The surface covered by this minibinder was a patch of helices and loops, rich in charged and polar side chains, on a CdiI immunity protein domain-containing protein from Nocardiopsaceae. Every structure and outcome here was predicted by computer, and none was tested experimentally.

The target sequence was: MYDYLREFMTSAFHQDWKLDAPDERSSVRHYVSTNPRTRSMEVLAEIDDLLAADLSEKRLEKYIIRDLGANVVPPKGPNRWSTWLRAIRDDLESGITGD

The 94-residue starting binder was: SIETLKALMKEAKKIEDEYQAIHDVIQSTITRLKAQLAAVEAAEGPGSPAAKELTRQINVFFEQRQPVLIEKHKAKRKYYKYLDQLEEELEALA

Backbone model:
Amino acid sequence: MYDYLREFMTSAFHQDWKLDAPDERSSVRHYVSTNPRTRSMEVLAEIDDLLAADLSEKRLEKYIIRDLGANVVPPKGPNRWSTWLRAIRDDLESGITGD
Amino acid sequence: SIETLKALMKEAKKIEDEYQAIHDVIQSTITRLKAQLAAVEAAEGPGSPAAKELTRQINVFFEQRQPVLIEKHKAKRKYYKYLDQLEEELEALA
């Protein structure tokens, strides 16, 4: 489950990803530019599905870090992890559409 | 059993560490090539034949790095799967 999303997270947000890109948006845009558009669309659909699951913040954090393997520390705040994932979704969609 | 789960966790960690070592070598190579590329671009311009060749080499190592990242993460996921199972068995004993 979520195999496309997991590959995306381990690629764009691997342990040394900040050596490849100056910020998260740039890393996402680089992924889109170096992968087939259809692959990026599958990732987008899986993010939408994960957001629709409406996991608690604790469960979402565990899933993003442990299962998906993203090496990120989002800004603290209410809905920290769901807000981060929506921002990544928006960056990915923007990259797919060329915005 | 508890002993079986501990052995499986130890094996998963060993595999993760082996892929981590491979990742570190590839990443060190990428870092060195990026430094060389920056120097060539400053001296000869980003479109020079030397800059294009260094960019090609960096992309080859990006491609080699990807399956290593995938396999390392698979081992890490197995570790956490066994850890979750171990914690369940320990709670059942309490």

The binder's first helix lay against the target's Gln15, Asp16, Leu19 and Asp20. Its second ran from Asp20 and His14, past Glu7 and Thr10, to the stretch from Arg66 to Gly69. Each mutant was built on the best design so far, the incumbent, and compared with it.

The first mutant, Gln27Met/Lys34Arg/Gln66Glu, was predicted to bind worse. The binder's Gln27 had rested on the target's Asp16 and Leu19, Lys34 had bonded to the Leu19 backbone and paired with Asp20, and Gln66 had hydrogen-bonded to Ser11. None of the replacements held a contact, and the binder sat differently, so no single edit could be blamed.

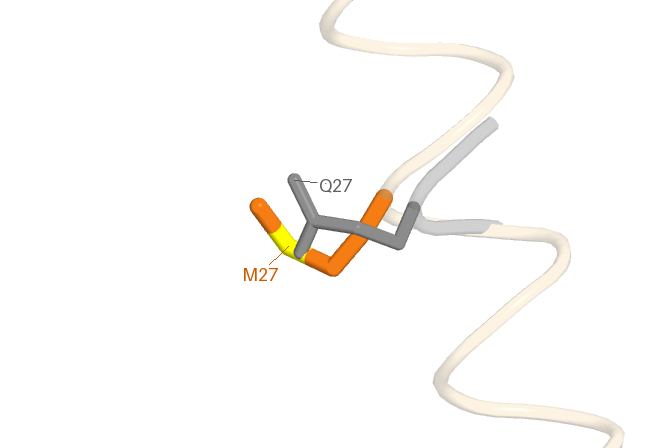
Gln27Met, with the old binder overlaid on the new pose and no target residue near enough to draw; close-ups show old side chains gray, new ones orange and target residues blue. The close-ups each come from a single predicted structure, whose polar contacts are dashed; the text follows the consensus of the predictions, so the two can differ.

With Gln20Leu/Gln66Asn/Tyr80His, the modelled interaction got weaker. The binder's His80 still lay against the target's Arg66, as tyrosine had. But leucine could not keep Gln20's hydrogen bond to the target's Gln15, and the shorter Asn66 only grazed Ser11. Either lost bond might have mattered.

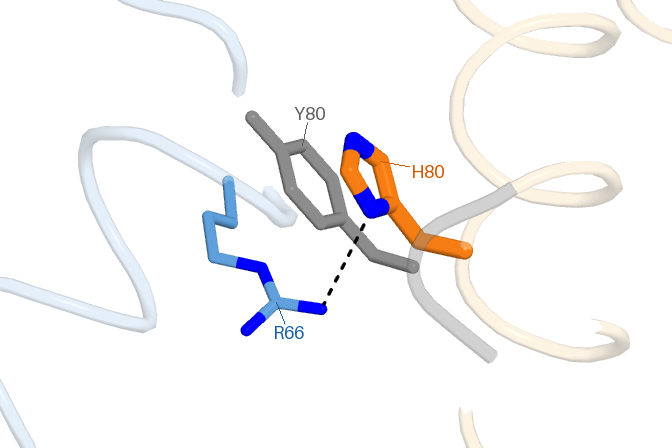
Tyr80His beside the target's Arg66.

Lys72Arg, on the second helix, was predicted to be neutral. The lysine's hydrogen bond to the target's Gln15 gave way to a faint touch on His14 and Gln15, and the binder's His23 lost its bond to Asp16. Both bonds seemed dispensable here, but with nothing gained the incumbent stayed.

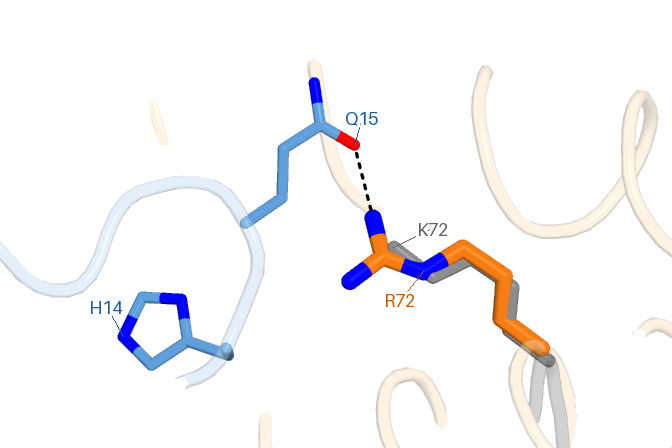
Lys72Arg with the target's His14 and Gln15.

Arg77Ala was inferior by the score. Despite the like charge of the target's Arg6, the arginine had packed against it and against Asp67, forming a salt bridge with the latter. Alanine reached neither, and the binder's His73 came off Leu68. The long cation apparently earned more than the repulsion cost.

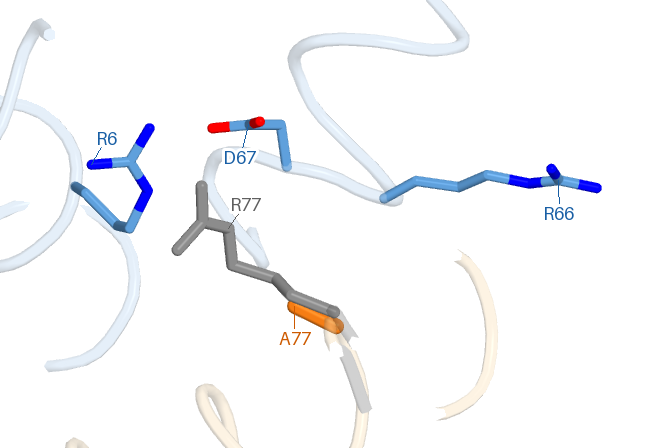
Arg77Ala with the target's Arg6, Arg66 and Asp67.

Gln27Glu alone was predicted to be deleterious. The glutamine's contacts with the target's Asp16 and Leu19 vanished, and the pose changed. Glutamate has nearly the same shape, so a likely cause was its negative charge near the target's Asp16 and Asp20.

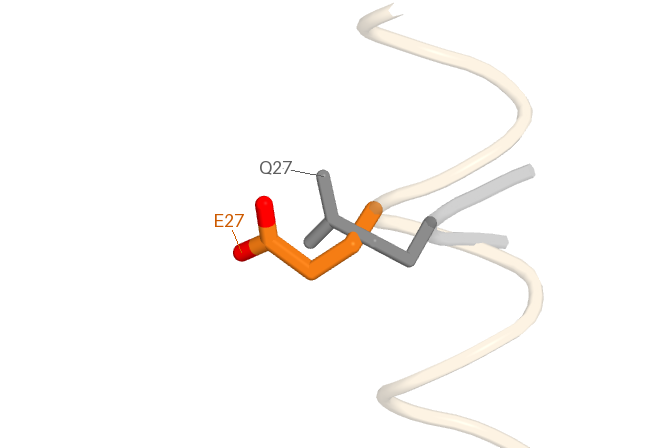
Gln27Glu, with the old binder overlaid on the new pose and no target residue close enough to appear.

Gln27Glu/Lys72Arg/Arg77Tyr was predicted to bind far worse. The original side chains had engaged the target's Asp16, Leu19, Gln15, Arg6 and Asp67, but the mutant could not be placed reliably enough to read new contacts. It repeated an unfavorable glutamate and also removed the charge that had paired with Asp67.

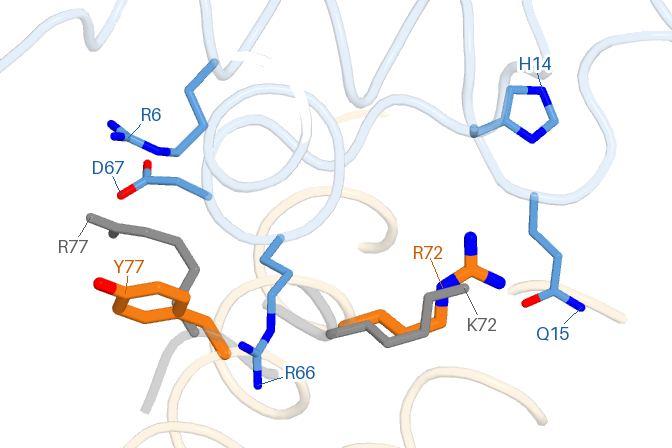
Arg77Tyr and Lys72Arg with the target's Arg6, His14, Gln15, Arg66 and Asp67.

The modelled interface deteriorated with Gln20Leu/Gln66His/His73Lys. The binder's His73 had nestled among the target's Arg6, Thr10, Leu68 and Gly69, bonding to the Asp67 backbone. Lysine instead bonded to Thr10 and the backbones of Arg6 and Leu68. Meanwhile Leu20 and His66 gave up the bonds to the target's Gln15 and Ser11, and packing on His14 and Glu7 was lost, leaving the lysine's own effect unclear.

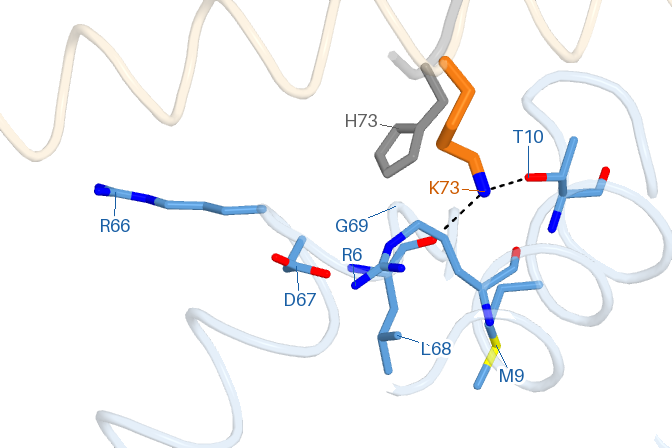
His73Lys among the target's Arg6, Met9, Thr10 and Arg66 through Gly69.

Phe62Tyr left the score essentially unchanged. Phenylalanine, on the second helix, had only brushed the target's Asp20, and tyrosine brushed Asp20 and His30. The added hydroxyl found no firm partner, and the edit was not kept.

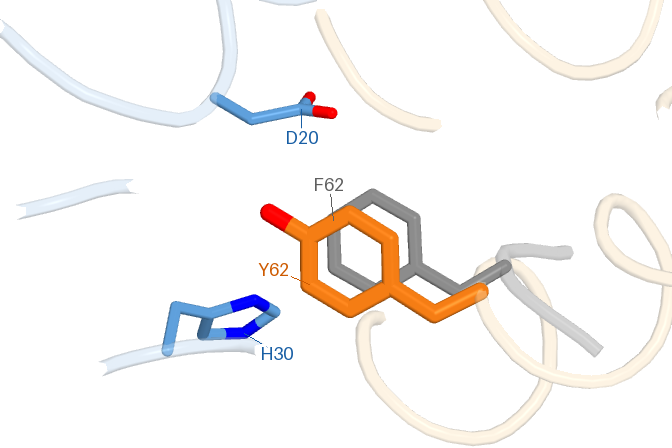
Phe62Tyr near the target's Asp20 and His30.

For Ile70His, the modelled interaction weakened. Isoleucine had packed against the target's Glu7, whereas histidine made no lasting contact. The binder's Phe62 settled onto the target's His30, evidently without compensating. A branched aliphatic side chain seemed to fit against Glu7 better than a flat, polar ring.

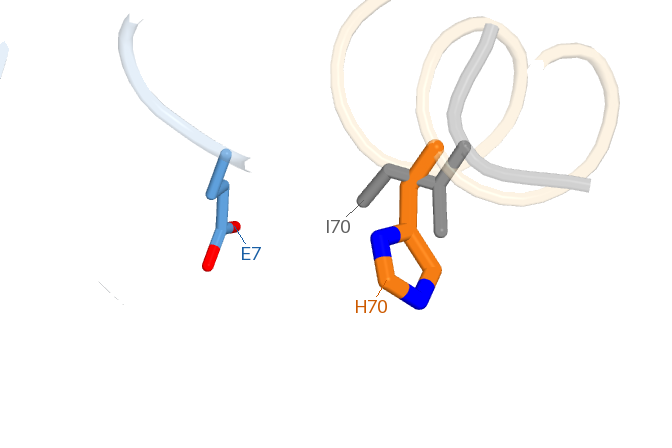
Ile70His beside the target's Glu7.

Phe62Lys was predicted to be beneficial. Where the ring had hardly met the target's Asp20, lysine formed a salt bridge, plausibly supplying the charge that both aromatics lacked. The binder's Gln66 went from bonding with the target's Ser11 to simply resting on it, and some packing on Leu19 and His14 disappeared. This mutant became the incumbent.

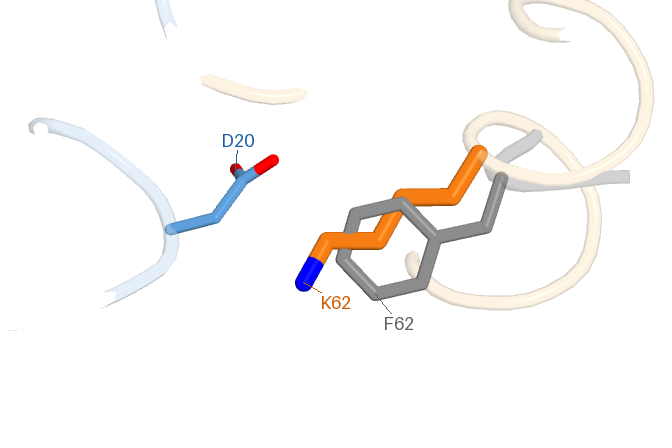
Phe62Lys beside the target's Asp20.

With His23Gln/Thr31Val/Gln66Arg, the modelled interface improved. The binder's Arg66 reached beyond the target's Ser11 to form a salt bridge with Glu7 and a hydrogen bond with Asn35, despite nearby Arg39. Gln23 bonded to the target's Gln15, where histidine had packed on Gln15 and bonded to Asp16. Val31 skimmed Leu19, while threonine had held no contact. Packing on the target's His14 returned, although the binder's Lys62 lost its bridge. The arginine was a tempting explanation, but was never tried alone. All three edits were carried forward.

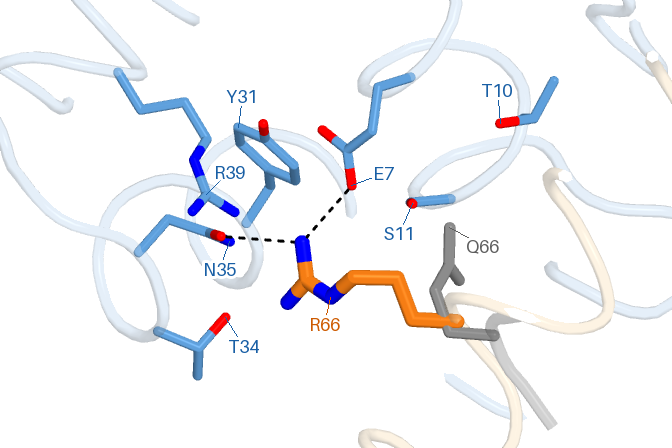
Gln66Arg with the target's Glu7, Thr10, Ser11, Tyr31, Thr34, Asn35 and Arg39.

Arg77Tyr was predicted to be strongly deleterious. Tyrosine still touched the target's Asp67 and hydrogen-bonded to it, but the salt bridge and the packing on Arg6 were gone, and the binder's His73 no longer packed on Asp67. Together with the alanine result, this suggested that the site wanted arginine's charge and reach.

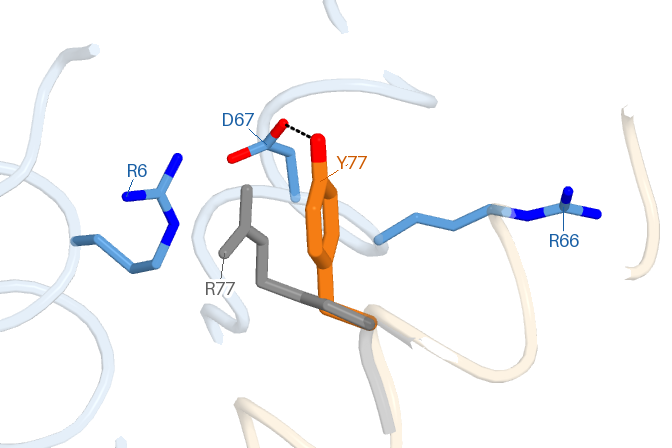
Arg77Tyr with the target's Arg6, Arg66 and Asp67.

Gln20Leu/His73Tyr was far inferior by the score. The binder's Gln20 had bonded to the target's Gln15, and His73 by now bonded to the backbones of Asp67 and Gly69. No dependable pose emerged for the mutant. The larger ring might have crowded that niche, though the leucine could also have contributed.

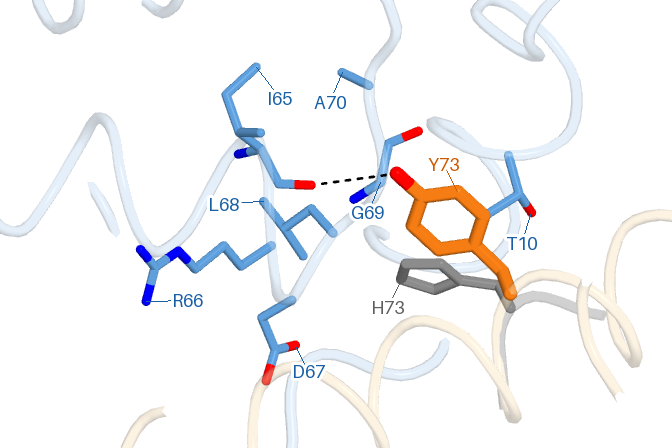
His73Tyr with the target's Thr10 and Ile65 through Ala70.

His73Phe by itself was predicted to bind worse. Phenylalanine kept histidine's packing partners and added the target's Arg66, and the binder's Arg77 gained a bond to the Asp67 backbone. Without ring nitrogens, however, phenylalanine lost histidine's backbone hydrogen bonds. Filling this niche was apparently not enough; its polar groups needed partners.

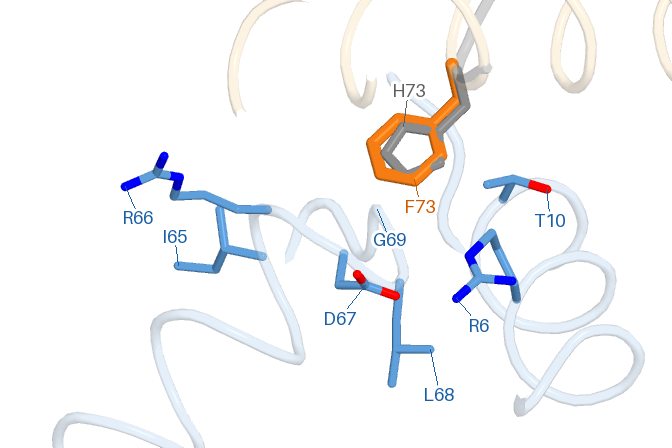
His73Phe among the target's Arg6, Thr10 and Ile65 through Gly69.

The modelled interaction got much weaker with His73Tyr/Asp84Thr. Besides replacing the histidine that bonded to the target's backbone, this removed the binder's Asp84 and its salt bridge to the target's Arg66. Again the placement was too uncertain to interpret. Tyrosine 73 was common to both such recent results, which cast suspicion on it without isolating it.

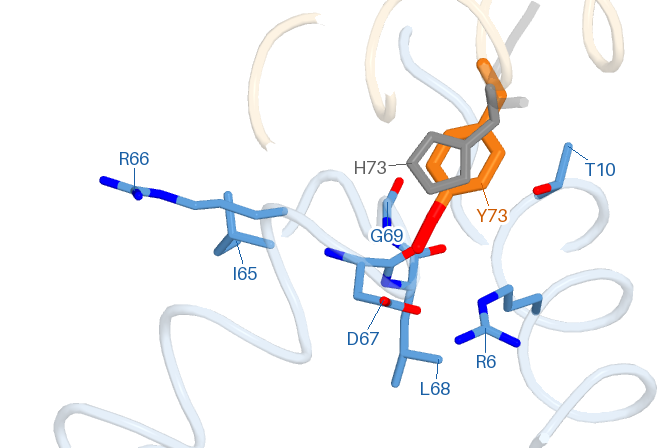
His73Tyr with the target's Arg6, Thr10 and Ile65 through Gly69.

Leu69His/Tyr80Glu made the modelled interface deteriorate sharply. The binder's His69 packed on the target's His14 as leucine had, Glu80 replaced tyrosine's packing on the target's Arg66 with a salt bridge, and Lys62 regained Asp20. However, the binder's Arg65 left His14, and His73 stopped packing on Asp67. These contacts did not readily explain so large a drop, though lost nonpolar surface was one possibility.

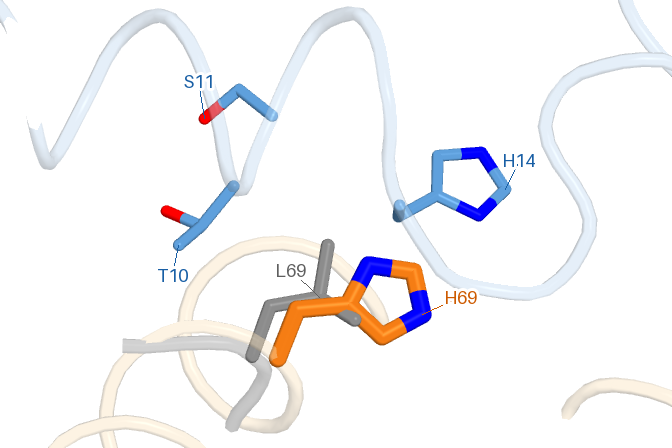
Leu69His with the target's Thr10, Ser11 and His14.

Asp17Asn/Lys62Val/Lys76Arg was predicted to bind much worse. Position 17 held no contact before or after, Val62 lost lysine's slight touch on the target's Asp20, and Arg76 just reached Ile65 and Asn71, where lysine had held nothing. Larger changes came elsewhere: the binder's Gln23 and Lys72 lost their bonds to Gln15, and Lys34 its bond to Leu19. Gln23 and Gln27 found the target's His14 and Asp20, but the binder's Asp24 approached the like-charged Asp16. Which edit caused this rearrangement was unresolved.

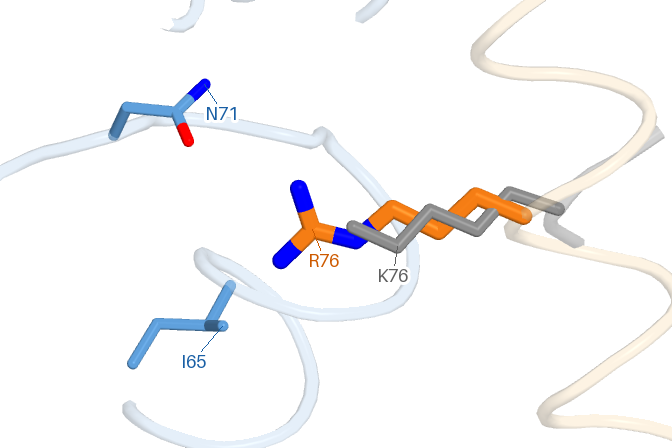
Lys76Arg near the target's Ile65 and Asn71.

Lys72Arg/His73Gln was superior by the score. The binder's Gln73 packed less widely than histidine, on the target's Thr10 and Gly69, but its amide bonded to the backbones of Arg66 and Asp67. The binder's Lys76 gained a bond to the Ile65 backbone, while Asp84 lost its salt bridge, and Arg72 gave up lysine's bond to Gln15. Since Lys72Arg had been neutral in an earlier background, glutamine was the likelier contributor. Both edits entered the incumbent.

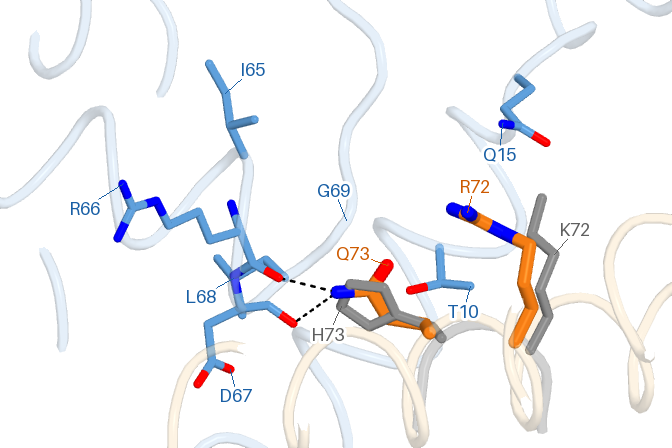
His73Gln and Lys72Arg with the target's Thr10, Gln15 and Ile65 through Gly69.

Leu69Gln was predicted to be highly deleterious. Glutamine kept leucine's contact with the target's His14 and even added a hydrogen bond. Yet the binder's Ile70 came off Glu7, and Gln73 and Lys76 lost their bonds to the Asp67 and Ile65 backbones. Leucine's nonpolar shape may have seated this stretch of helix, which would also fit the earlier histidine result.

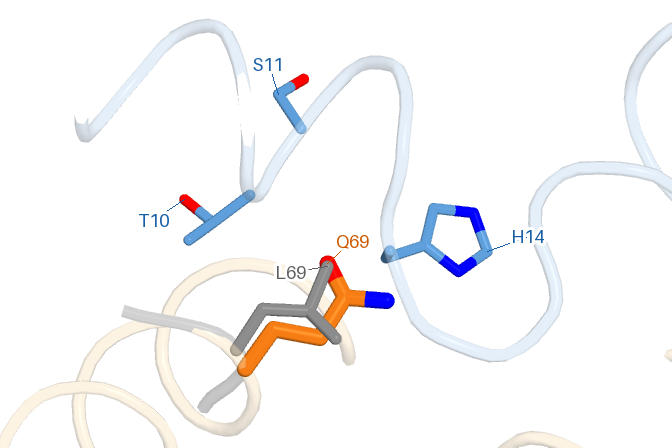
Leu69Gln with the target's Thr10, Ser11 and His14.

The best design overall therefore carried His23Gln/Thr31Val/Phe62Lys/Gln66Arg/Lys72Arg/His73Gln. It had a confidently modelled interface and was predicted to bind far better than the starting binder.

Its sequence was: SIETLKALMKEAKKIEDEYQAIQDVIQSTIVRLKAQLAAVEAAEGPGSPAAKELTRQINVFKEQRRPVLIERQKAKRKYYKYLDQLEEELEALA

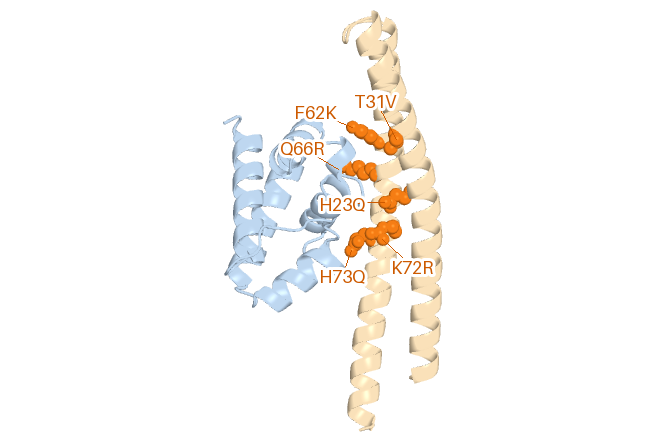
The final complex, with the target pale blue, the binder pale orange and side chains that differ from the start as orange spheres.

What did this target want? On the binder's second helix, the predictions favored leucine at 69 against the target's His14, isoleucine at 70 against Glu7, and arginine at 77 pairing with Asp67. At 73 they favored a modestly sized hydrogen bonder, glutamine or histidine, facing the target's exposed backbone. Long cations suited the acidic spots: the binder's Arg66 by Glu7, and Lys34 and Arg65 by Asp20, though none was varied alone. Lysine was also preferred at 62, even though its salt bridge did not persist. The best model further placed the binder's Gln20 and Gln23 on the target's Gln15, Gln27 on Asp16, and Tyr80 on Arg66.

The predictions argued against an acid at binder position 27, polar replacements at 69 or 70, phenylalanine and probably tyrosine at 73, and giving up the arginine at 77. They also cautioned against trading a well-seated nonpolar side chain for an extra hydrogen bond or salt bridge.